Substitutions in a minibinder against the leucine-responsive regulatory protein

The target, from an alphaproteobacterial leucine-responsive regulatory protein: MNDTHHLSDAEAKLLAILQRDASASVAEMAEATNASPATVWRRIRALEERGVIGPPVRLVDPAKVGRGMDVYCQVRMKAQDAPSRAAFQRAVDAEPAILEVYSVTGEWDYMLHMVVRDIADFEAILMRRLLELDCVAGTSTIFALRRIKHTREVPL

The starting binder, 67 residues long: GKKRQKLAFNIDKDKKVIIVEIIYSEKDKALAEAIKGMFKSLAKYYKLKGKATVIHLVPEQVAPDDD

Predicted complex (target, then binder):
């Protein structure tokens, strides 16, 4: 079950356009949704106020800026007490190469996704942010060979 | 069967163990060598007991495999 039940057809159409091209003009969106420009503006503002969409950003291709290596790292903690979680949170927040961190089920406590320049870059991050933390018991790392599909578009 | 590529790397600080599996095709040789270098560096720095599996996958032959 998805959570689109709270999304009108007009809102869904606007989100579809905005996810593909945030620079689409209000006039273009008005035509696509059979609405006035004023109505489109009001709907976009409402979606922003509800937190459905954030401010517009441009996406960067990591490979074209020298960060073409995707690395996935699972982390096991010695303990999940509050000081340990806080130390881990500070370490991942301080590392811009770590793009995603999830608390996960199973034998590992966290799953991380990083974009790094090369193996030496990954080694430095692994040492500085993970292995030097006393609360980290171990890591398990795999390296992506290529990006086959990578989208941020949410199905509506 | 045919082995697939695998570039995997595991550290257990409590057991002081580092395990690497490097199963690679020729076009990924530079990456495989870099990972092997990292394995040796981290094993030495953190004084970890290392186990490495390193397999170079050969190109498929022109003729089909018998099996």

The site has two parts. A target strand running from A137 to F143 pairs with the binder's first strand through backbone hydrogen bonds. Beside it, target helical residues I119, F122, E123, M127 and L131 form a mostly hydrophobic surface for the binder's first helix. Nothing here is measured in a lab; structures and outcomes alike are computed. Each design is made from, and compared with, the best one so far, called the incumbent.

For the A34F design, predicted affinity falls sharply. Binder A34 sits in the helix against target I119, and with phenylalanine there the complex cannot be modelled with confidence. The likely reason is that a space suited to a methyl group cannot take an aromatic ring.

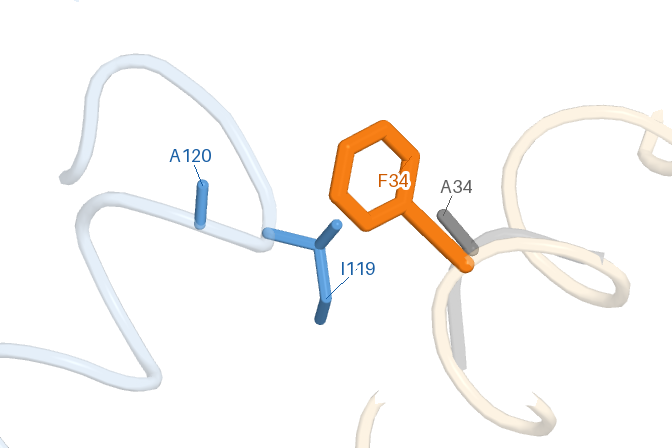
A34F beside target I119 and A120, with the old side chain gray, the new one orange and target residues blue. Only one of the repeated predictions is pictured each time, with dashes for its possible hydrogen bonds; the discussion ignores those that don't recur across predictions.

The predicted binding call for D14N with L31I is no change. Binder loop residue 14 only grazes target K78 and A137, charged or neutral. In the helix, isoleucine covers target M69 and I119 as leucine does, and binder K13 picks up a contact with target V136. The starting design remains the incumbent.

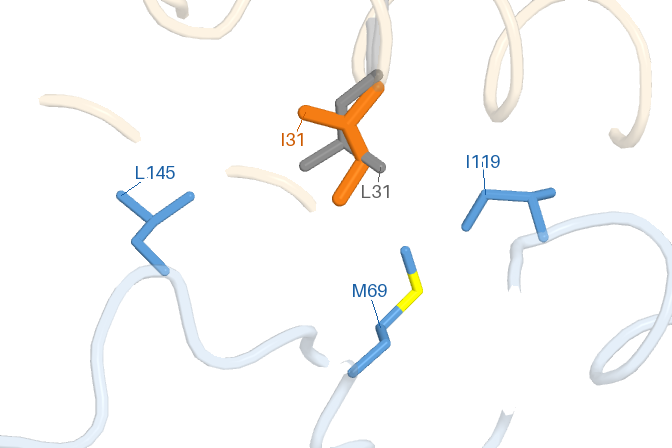
L31I with target M69, I119 and L145.

After I35F, the binder is expected to show a large loss in affinity. Both side chains at this helix position rest against target I119 and F143, so the contacts alone do not explain it. The larger, flat ring may fit poorly where the target's helix and strand meet.

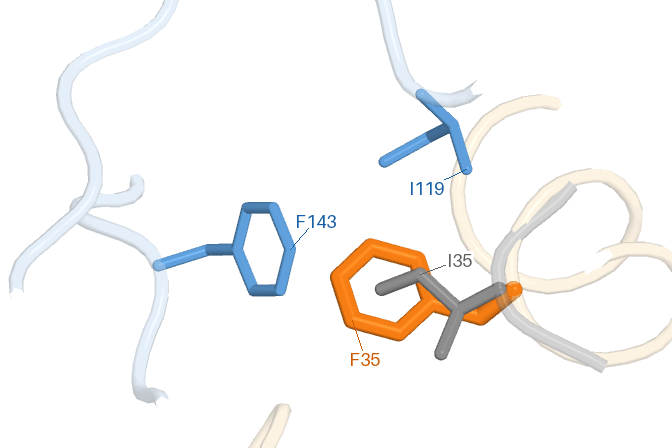
I35F with target I119 and F143.

The binder is changed by S41R and L48I, and what follows is impaired predicted binding. In the helix, arginine turns serine's hydrogen bond to target E123 into a salt bridge. Binder loop residue 48 has no lasting contact in either form, while binder F9 loses its packing against target T141. The loss cannot be assigned to either substitution alone, and the pair is dropped.

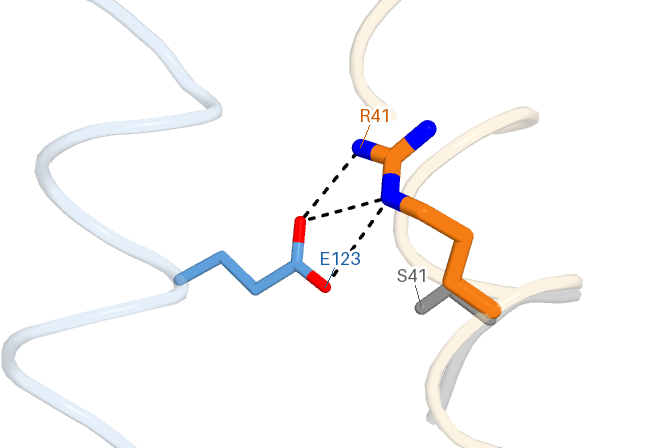
S41R with target E123.

As a result of D12W, predicted affinity decreases steeply. D12, on the binder's strand, forms a salt bridge with target R76, whereas the tryptophan design has no reliable placement on the target. Losing the charge and adding a bulky ring could both contribute.

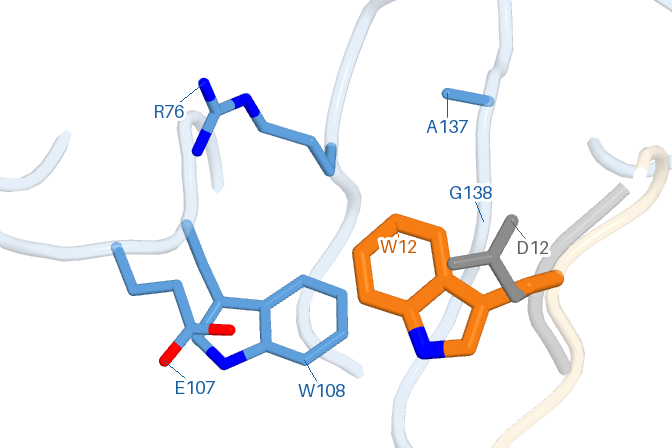
D12W with target R76, E107, W108, A137 and G138.

For L7F with D12P, the affinity prediction reads as a large decline from the incumbent. No dependable bound arrangement emerges. Binder L7 starts out only brushing target T141 to F143 and L145. Proline at 12 removes the charge that pairs with target R76 and generally suits strands poorly, which makes it a suspect, but the phenylalanine may also be responsible.

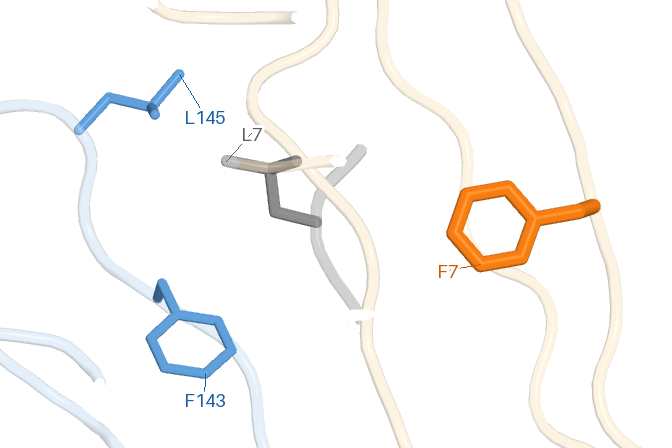
L7F, laid onto the earlier design's pose, with target F143 and L145.

For the design with D14E and S41R, predicted affinity rises. Glutamate, one methylene longer than aspartate, settles against target K78 and A137, and arginine again forms a salt bridge with target E123. S41R has now appeared in both a loss and a gain, which hints that the accompanying substitution matters, though neither is tested alone. Both are carried forward in the new incumbent.

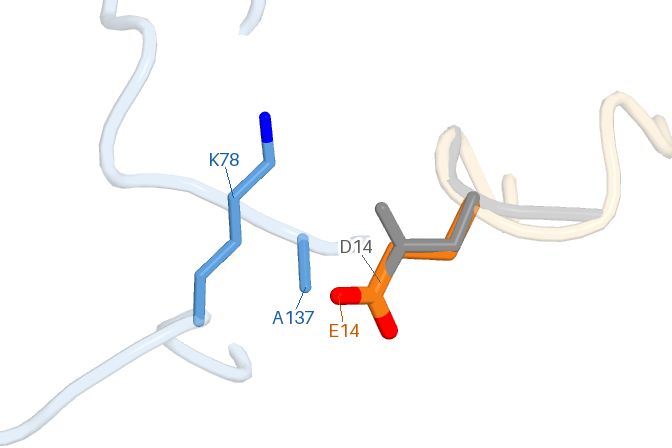
D14E with target K78 and A137.

The predicted binding call for F9L is a gain. This binder strand position keeps its backbone hydrogen bond to target T141 but stops packing against it, while binder L7 gains packing against target F143. The smaller side chain may let the neighboring stretch of strand sit closer. F9L joins the incumbent.

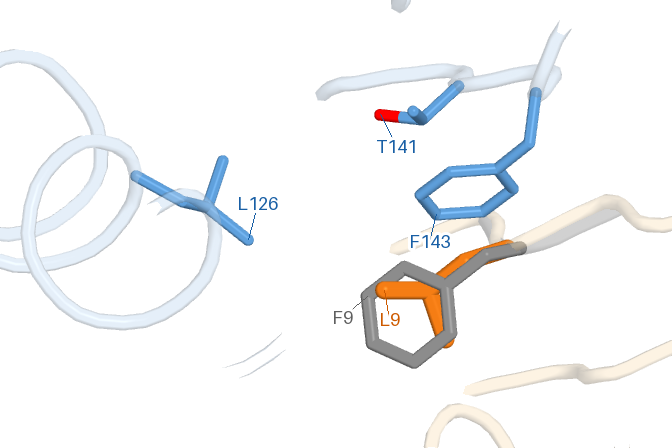
F9L with target L126, T141 and F143.

After L7A and K13A, the binder is expected to lose much of its affinity. Binder residue 7 still touches target F143, as binder L9 now does, but loses its backbone hydrogen bond there. In the loop, A13 keeps the backbone bond to target A137, but gives up lysine's packing on it and its hydrogen bonds to the backbone of target L131, L133 and V136. Trimming both ends of the strand plausibly loosens it, though their shares are unknown.

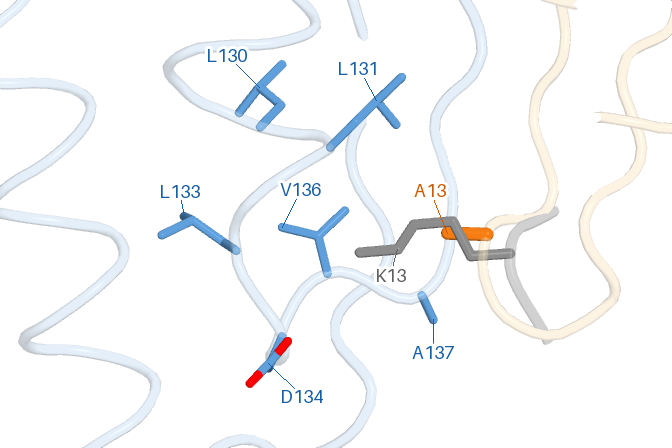
K13A with target L130, L131, L133, D134, V136 and A137.

The binder is changed by N10E, with no net effect on predicted binding. On the strand, asparagine touches and hydrogen-bonds to target S140, whereas glutamate lies against target W108. One contact seems to offset the other, and the incumbent keeps N10.

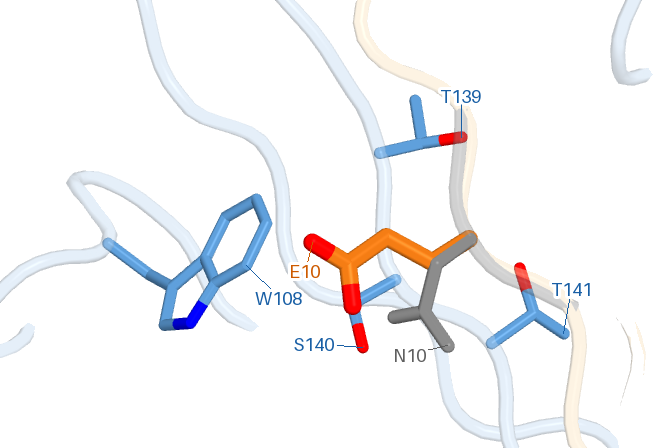
N10E with target W108, T139, S140 and T141.

With A8T and A34S, predicted affinity holds. Binder strand residue 8 skims target T141 and I142, and as threonine also F143. Serine at 34 meets target I119 as alanine does. Set beside A34F, this suggests that small size matters more there than strict hydrophobicity. Neither substitution is kept.

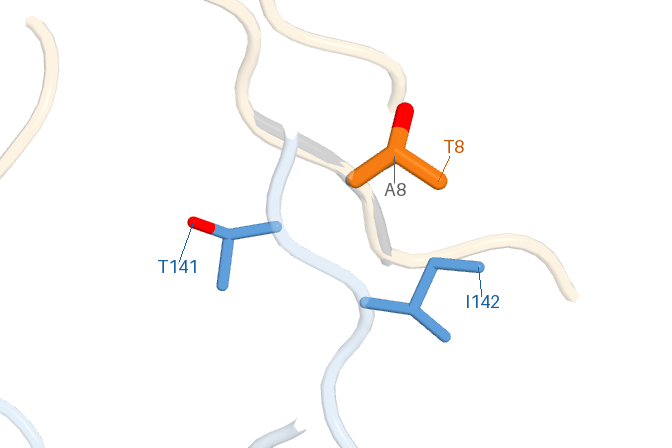
A8T with target T141 and I142.

For A8S with N10D, the affinity prediction shows no real departure from the incumbent. Serine at 8 makes only glancing contact with the target strand. Aspartate, close to asparagine in shape, preserves the hydrogen bond and packing with target S140. Both binder positions appear tolerant, and the incumbent stands.

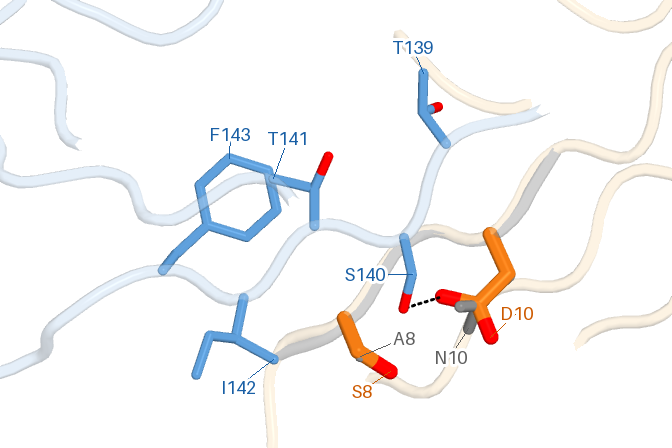
N10D and A8S with target T139 through F143.

For the K13L design, predicted affinity stays level. Leucine loses the hydrogen bonds to target L131, L133 and V136, but lies against L131 and retains both the packing and the backbone bond with target A137. Hydrophobic contact may make up for the polar bonds. The earlier double-alanine loss could therefore reflect too short a side chain here, L7A, or both. The incumbent keeps K13.

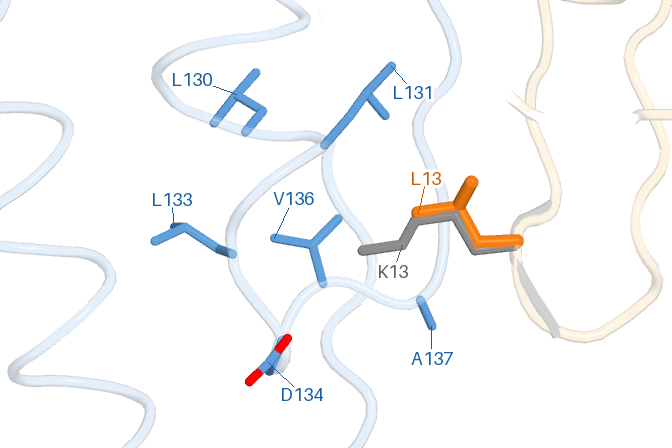
K13L with target L130, L131, L133, D134, V136 and A137.

The predicted binding call for E14W is a heavy loss. Binder E14 rests against target K78 and A137, and the tryptophan design cannot be confidently placed. Aspartate, asparagine and glutamate are all accommodated in this loop, so a large hydrophobic ring is a likelier problem than the missing charge.

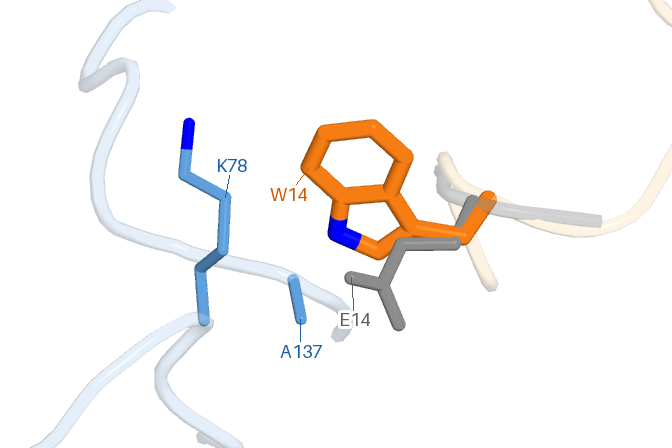
E14W with target K78 and A137.

After L31M, the binder is expected to match the incumbent in affinity. Methionine contacts target M69 and I119 just as leucine and isoleucine do, suggesting that this patch accepts various medium-sized hydrophobic side chains. Binder L31 stays.

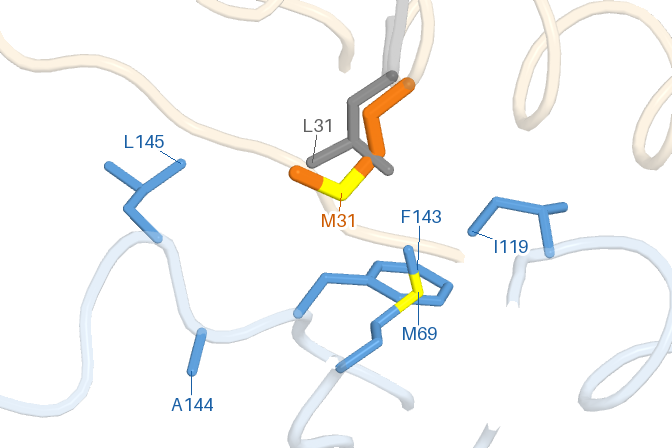
L31M with target M69, I119, F143, A144 and L145.

The binder is changed by D28R, and what follows is enhanced predicted binding. Aspartate in this binder loop hardly reaches target L145, while arginine lies against it and hydrogen-bonds to its backbone. The binder's tail also engages, with D65 making a backbone hydrogen bond to target R146 and D66 touching target L145. Arginine's long stem and hydrogen-bonding tip probably help secure this edge of the site, and the substitution is kept.

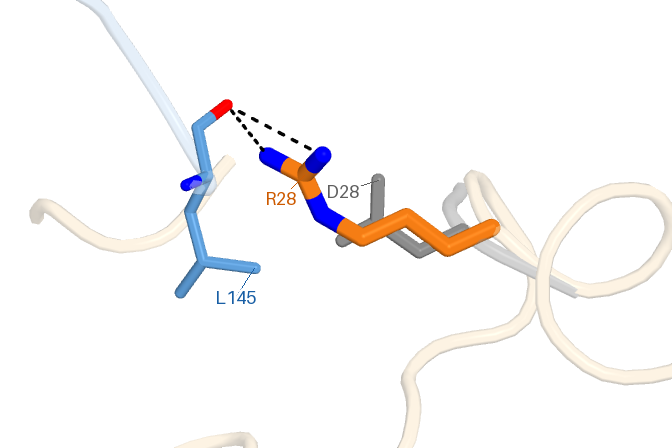
D28R with target L145.

The best design overall carries F9L, D14E, D28R and S41R. Its interface is modelled with confidence, and it is predicted to bind far better than the start.

Its sequence: GKKRQKLALNIDKEKKVIIVEIIYSEKRKALAEAIKGMFKRLAKYYKLKGKATVIHLVPEQVAPDDD

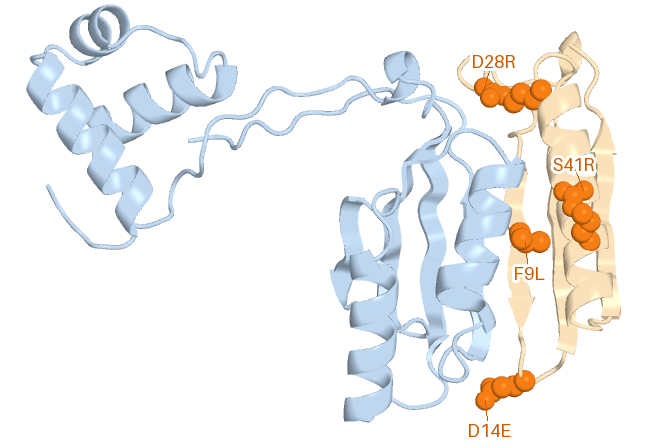
The final complex, with the target pale blue, the binder pale orange and side chains that differ from the start as orange spheres.

Against this target, the predictions favor a binder whose residues 7, 9, 11 and 13 pair by their backbones with target F143, T141, T139 and A137. Along that stretch they favor leucine over phenylalanine at 9, aspartate at 12 facing target R76, and leucine at 7 together with lysine or leucine at 13. Binder positions 8 and 10 accept the modest polar changes tried.

On the binder's helix, they favor a medium hydrophobic residue at 31, a small one at 34 and isoleucine at 35, all around target I119. Binder M38, L42, Y45 and Y46 cover the rest of the helical surface, though they are never varied. At the edges, long charged side chains do well: arginine at 28 by target L145 and, as a pair, glutamate at 14 by target A137 with arginine at 41 facing target E123. The changes to avoid are aromatic rings at binder positions 12, 14, 34 and 35, proline at 12 combined with phenylalanine at 7, and alanine at both 7 and 13.